Editing an antibody against an immunity protein 35 domain

Our target was an immunity protein 35 domain-containing protein from Actinomycetes, possibly just one domain of it. Its site combined two stretches of loop with neighbouring strands and helices.

Target sequence: MISRDEADRIARDYVAREFPPMEGAEDIVIDDAATIERPYGWLFTCATATYVRTRDPDQGLAGVGPLLILREDGRLIPYTSIYTNEAALREYEQQHGVELG

The starting binder was an antibody Fv: VH: EVQLQESGPSLVKPSQTLSLTCSVTGDSITNEFWSWIRKFPGNKLEYMGYISHSGGTDYHPSLKSRISITRDTSKNQYYLQLNSVTTEDTATYYCARGPLEYWGQGTSVTVSS VL: DIVLTQSPATLSVTPGDSVSLSCRASQSVNINLHWYQQKSHESPRLLIKYAAYRMSGIPSRFSGSGSGTDFTLSINSVETEDFGMYFCQQDHSSPLTFGGGTKLEIK

Predicted starting complex, target first:
């Protein structure tokens, strides 16, 4: 079992590795306000730093799909950008026999 | 280092099922997304679909009625089945790990009588 | 389906020239636009992800820009190993689609 703090670290390390600061590119960050907790883990949302700061719907499209981190072992499960947070959770729960709790 | 290798027949008859295997080393197929892409004669690429790390699938709508992507996590392999093939399915088939950073070498499949 | 239109279809240049390749989307894909290189007899190689993030190991002469519908891949001072096909690809909406490609060839 991992803690929420460990899950946060795994998610931020993923973003830092995949989206290092780069000239001409928007910074990608974890949108902490959008994090969803489930008994089996946490679903993190990536967004541009500008969106997180301003909440301007014209600015916040990061394109990175949700990141599910499992509580049991800290496994990171990225979803493609076509998934909403709800769709990602629904797929995981259906495929792993987790009924809606 | 992640490596992907396609295998399967190079020749399939019309109306039969094309079955391909992607063997993955250097990563577990329970991580990331695992895709099939094909390149037609004339350099046109088509994204066929994927199987997610949780086993969910998404397919190109034009193929949805005849495509199946499955996996065997114990063998670290995932599979393409394409039913009822025609000569229009002749292509080079690639497996790839999303976000399409790692590709297999590709396997040429001809559909012909 | 989101259609990605690449132009020009063929770009003939001398090594040392700087070039720009265009990819236009039929509707906004935000930053969900990726660039690939495919040389003869090779698999595609991801160069740039999310419009502007150059992949590790890709030379700094490659850069990407744009968002929404208009995207550019720039190659500053083309080298002989850069000739081949270049494709853009979007993953904003299902189905995921590729552009028709630009062939970069020696003049």

All the structures and binding effects here were computed, and none was measured. Numbering runs sequentially along each chain. I'll call binder residues heavy or light, so any other residue is the target's. Each step began from the incumbent, the best design so far.

The first step was light I31F, in CDR-L1, where isoleucine rested against A62. With it introduced, predicted affinity fell. The phenylalanine only grazed L61 and A62, so the larger ring apparently fitted less snugly.

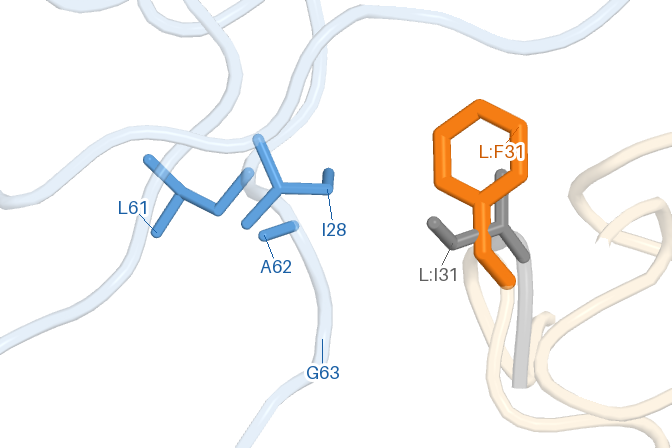
Light I31F near L61 and A62, with the old side chain gray, the new one orange and target residues blue. The close-ups each come from a single predicted structure, whose polar contacts are dashed; some don't hold up in repeat predictions, and the text doesn't count them.

Next came heavy H53Y and G56I in CDR-H2, with light S94P in CDR-L3. The histidine lay against I77, P78 and Y79 and hydrogen-bonded to the P78 backbone; the glycine brushed E91 and Q95, and the serine brushed I82. Swapping these in made a stronger predicted binder, our new incumbent. Tyrosine packed against I77 and Y79 and hydrogen-bonded to Y79, isoleucine settled on E91 and Q95, and proline on I82. Fuller packing probably helped, though this step couldn't apportion the credit.

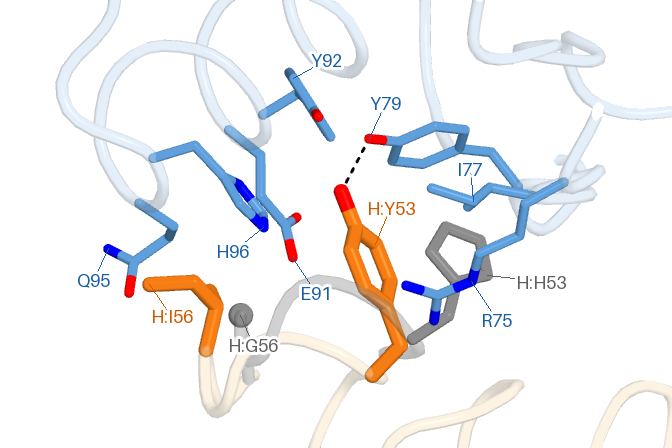
Heavy H53Y and G56I beside I77, Y79, E91 and Q95.

Light D91S changed a CDR-L3 aspartate that hydrogen-bonded to S81 through backbone and side chain. The binder bearing it was predicted to stick far worse than the incumbent. Serine made the same bonds, so the contacts didn't explain the loss.

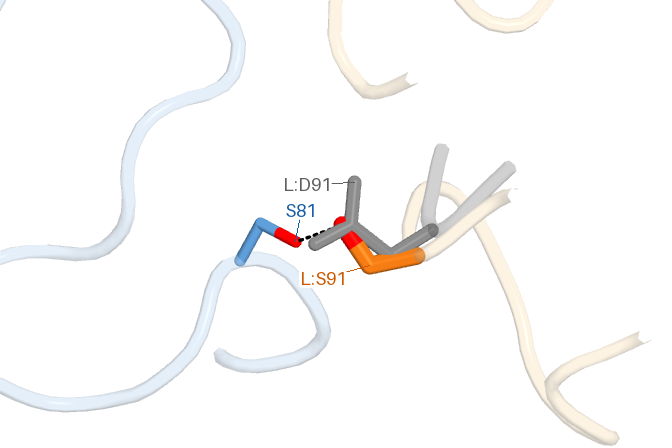
Light D91S beside S81.

Light D91S was then paired with heavy Y53H, altering the partner of S81 and the tyrosine on I77 and Y79. Basically, the pair pushed computed binding sharply downward. No reliable pose emerged, and the serine edit alone might have accounted for the drop.

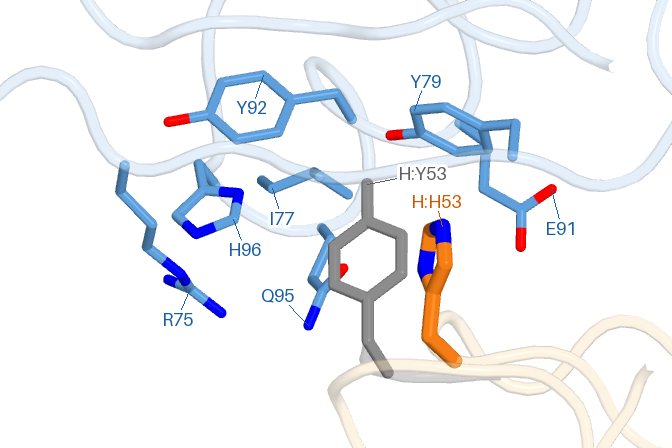
Heavy Y53H near I77, Y79 and Y92.

The following step combined heavy F33T, heavy I56Y and light N30F. The CDR-H1 phenylalanine lay across Y79, T80 and Y83, the isoleucine met E91 and Q95, and the asparagine hydrogen-bonded to the L61 backbone. With these introduced, predicted affinity fell steeply. Threonine reached only Y83, the new tyrosine skimmed E91, and the new phenylalanine skimmed D58. Heavy T30 also lost its backbone bond to R75. The cost probably came from thinning several contacts at once.

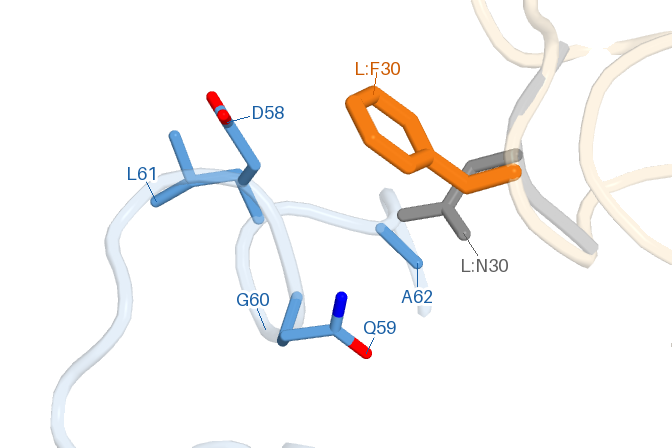
Light N30F near D58 and L61.

Then came heavy S54I, light I31R and light D91T. The serine hydrogen-bonded to E91 and leaned on Q95, the isoleucine touched A62, and the aspartate held S81. Swapping in all three left a much weaker predicted binder. It couldn't be placed with confidence; isoleucine's lack of a hydroxyl for E91 was one possible cause.

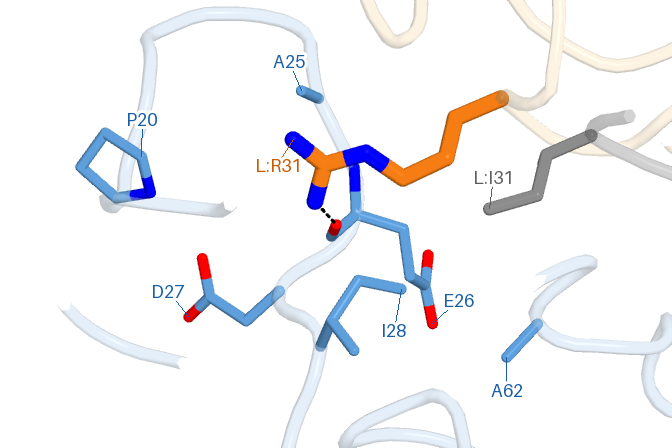
Light I31R near E26, D27, I28 and A62.

Heavy T30D and F33Y changed the threonine whose backbone bonded to R75 and the ring spanning Y79, T80 and Y83. This binder was expected to stick far worse than the incumbent. Aspartate made no lasting contact, and tyrosine kept only T80. Heavy Y50 lost its bond to Y83, and heavy I56 left Q95. Perhaps the added hydroxyl crowded the aromatic patch, though the new charge could also have mattered.

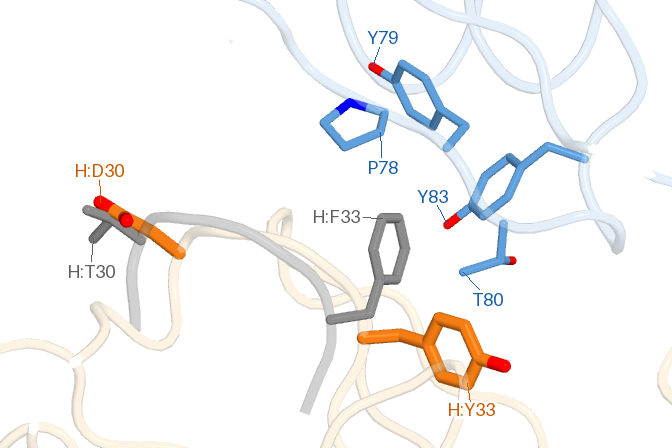
Heavy F33Y and T30D, with Y79, T80 and Y83.

Heavy E32Q altered a CDR-H1 glutamate that only brushed P78. It pushed predicted binding upward and was carried forward. Glutamine touched P78 just as lightly, and light N30 lost its bond to L61, so contacts offered no explanation. Removing a negative charge may have suited this acidic target.

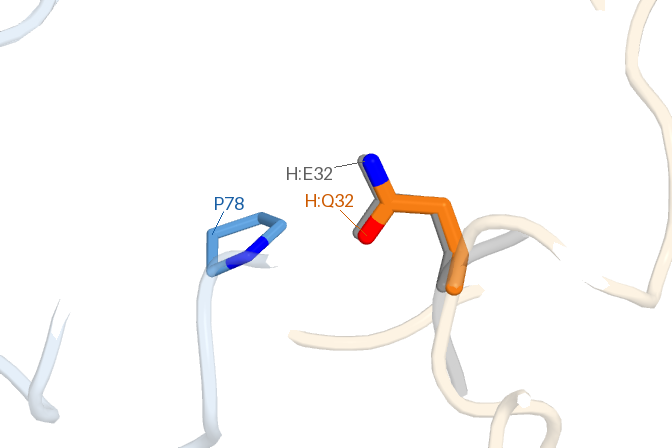
Heavy E32Q beside P78.

Light Y53P replaced a CDR-L2 tyrosine that nestled among F19, A25 and I28 and hydrogen-bonded to the backbones of E26 and I28. With proline introduced, computed affinity plunged. There was no trustworthy pose, but proline has neither an aromatic ring nor a hydroxyl, and presumably couldn't do either job.

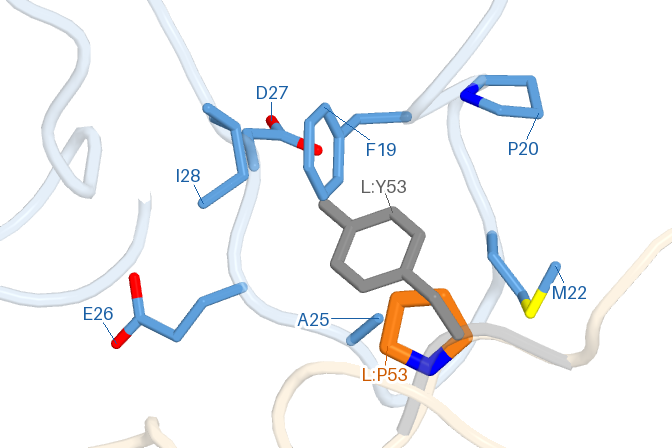
Light Y53P laid onto the earlier design's pose, near F19, A25, E26 and I28.

Heavy T30L, heavy Y50A and light N32D came together. The threonine's backbone bonded to R75, the tyrosine bonded to Y83, and the asparagine lay against G63 and bonded to its backbone. Swapping them in left a weaker predicted binder. Leucine kept the R75 bond, and light N30 regained L61, but alanine had no steady partner and aspartate kept only the packing. The lost hydrogen bonds were plausible causes; a charged aspartate cannot donate one as asparagine does.

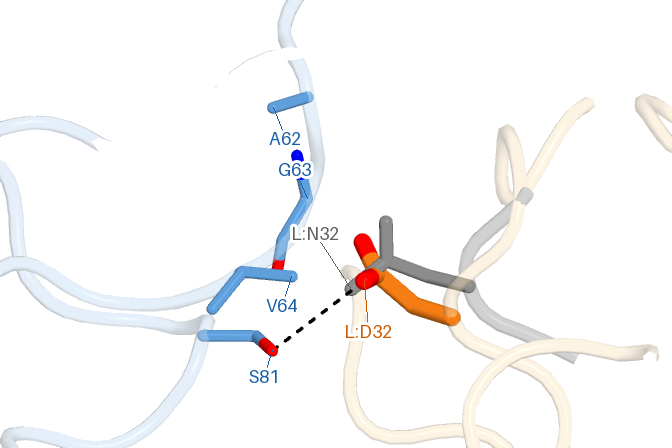
Light N32D near G63 and S81.

Light Y50L changed a CDR-L2 tyrosine resting on F19 and V64. The binder bearing it was predicted to stick about as well as the incumbent, which stayed in place. Leucine kept F19 but not V64, and heavy Y53 slipped off E91. A hydrophobic contact with F19 seemed to be enough here.

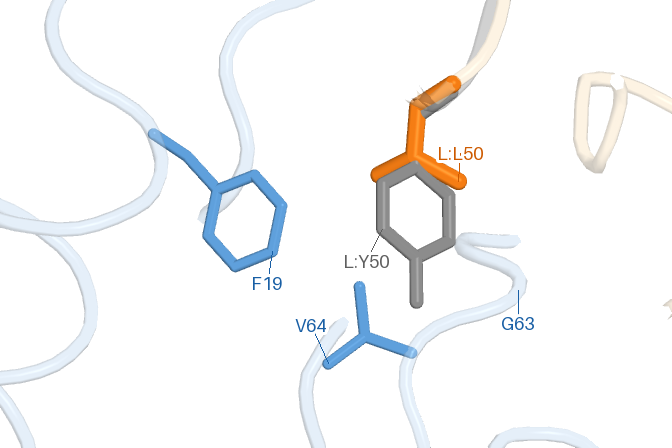
Light Y50L beside F19 and V64.

Heavy S54D replaced the serine that bonded to E91 and touched Q95. It drove modelled binding far downward. No dependable pose resulted, but an aspartate beside E91 would probably repel it, besides removing a hydrogen-bond donor.

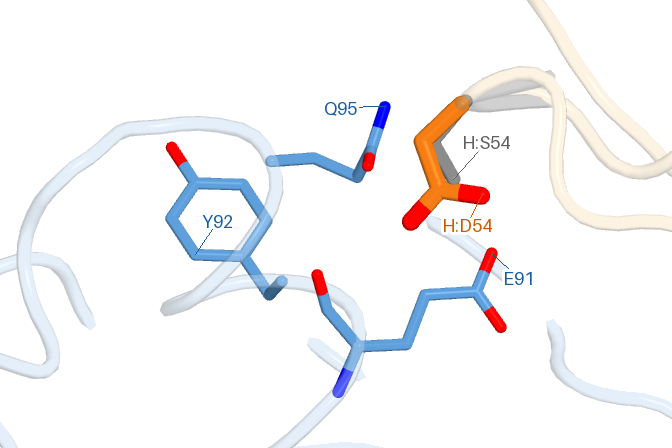
Heavy S54D laid onto the earlier design's pose, near E91 and Q95.

Heavy Y53H was then tried alone, where tyrosine now touched I77, Y79, E91 and Y92 and bonded to Y79. With histidine restored, predicted affinity fell heavily. It touched only Y79, and heavy Y50 lost its bond to Y83. The larger ring apparently bridged strand and helix better, suggesting that it had contributed to the earlier gain.

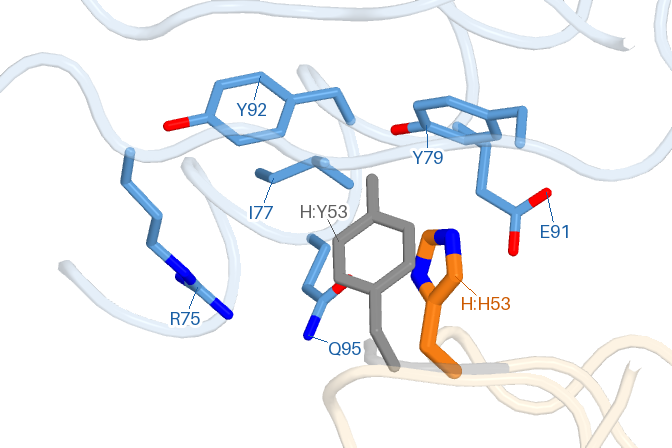
Heavy Y53H among I77, Y79, E91 and Y92.

Light Y53I returned to the tyrosine among F19, A25 and I28, with its bonds to the target's backbone. Swapping in isoleucine left a far weaker predicted binder. As with proline, no pose was convincing, which suggested that a hydrophobic side chain alone wasn't sufficient.

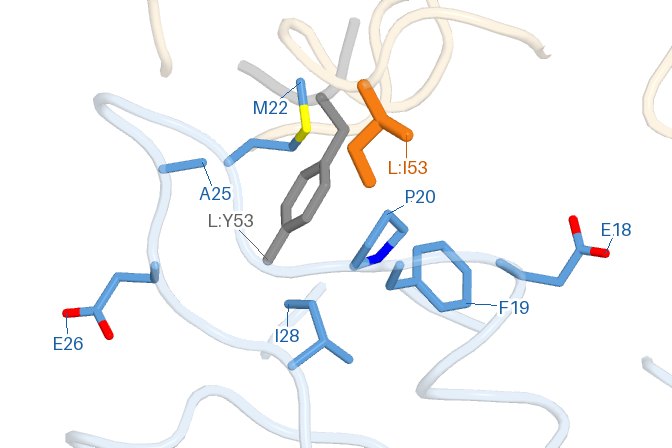
Light Y53I near F19, A25, E26 and I28.

Another step joined heavy T30D and Y50H with light K49S. The heavy residues bonded to R75 and Y83, respectively. The framework lysine formed a salt bridge with E18, bonded to its backbone and touched F19. This binder was expected to stick far worse than the incumbent. Its pose was uncertain; losing the salt bridge may have hurt, but no edit was isolated.

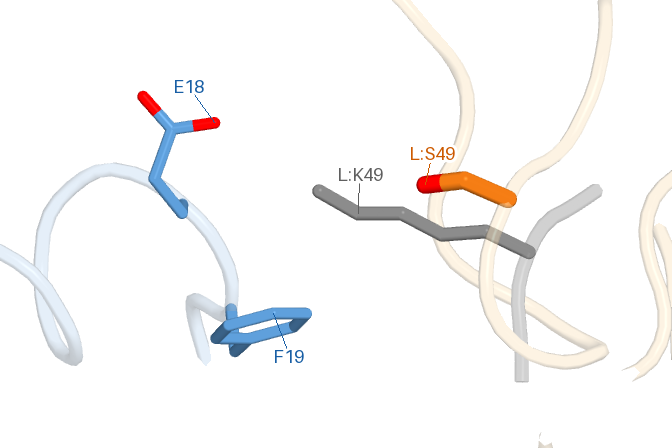
Light K49S beside E18 and F19.

Heavy P99D, in CDR-H3, arrived with light I31F. The proline had no stable target contact, and the isoleucine by now only grazed I28 and T48. Together the edits pushed predicted binding upward, giving a new incumbent. Aspartate found no steady partner and phenylalanine merely brushed G60 and L61, leaving the gain unexplained. Since light I31F alone had hurt earlier, either the aspartate or the changed background may have made the difference.

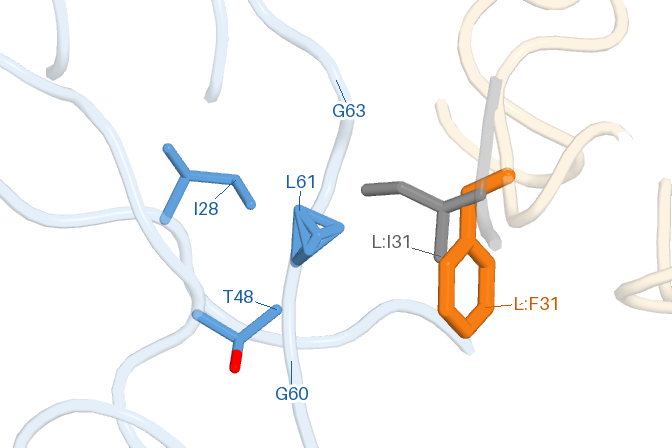
Light I31F near I28, T48, G60 and L61.

That design was the best overall, predicted to bind far better than the start, with a confidently modelled interface. It carried heavy E32Q, H53Y, G56I and P99D, and light I31F and S94P.

Final sequence: VH: EVQLQESGPSLVKPSQTLSLTCSVTGDSITNQFWSWIRKFPGNKLEYMGYISYSGITDYHPSLKSRISITRDTSKNQYYLQLNSVTTEDTATYYCARGDLEYWGQGTSVTVSS VL: DIVLTQSPATLSVTPGDSVSLSCRASQSVNFNLHWYQQKSHESPRLLIKYAAYRMSGIPSRFSGSGSGTDFTLSINSVETEDFGMYFCQQDHSPPLTFGGGTKLEIK

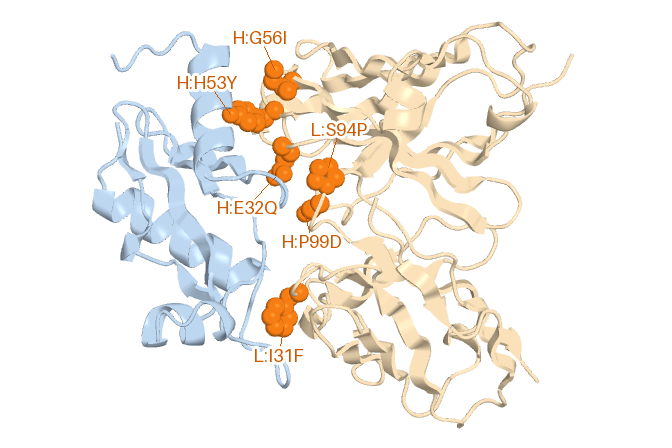
The final complex, with the target pale blue, the binder pale orange and side chains that differ from the start as orange spheres.

So what did this target want? On the heavy chain, the predictions favored tyrosine at 53 against I77, Y79 and Y92, a small hydrogen-bond donor at 54 for E91, and neutral glutamine over glutamate at 32. On the light chain, they favored tyrosine at 53 among F19, A25 and I28, and aspartate at 91 beside S81, while 50 accepted leucine as well as tyrosine.

With support only from combined edits, they also favored heavy F33 and Y50 around Y83, heavy I56 and light P94 for packing, light N32 for the G63 backbone, and light K49 opposite E18. They argued against putting an acid beside E91, giving up the tyrosine at position 53 of either chain, or trading light D91 for serine, even with its hydrogen bonds preserved.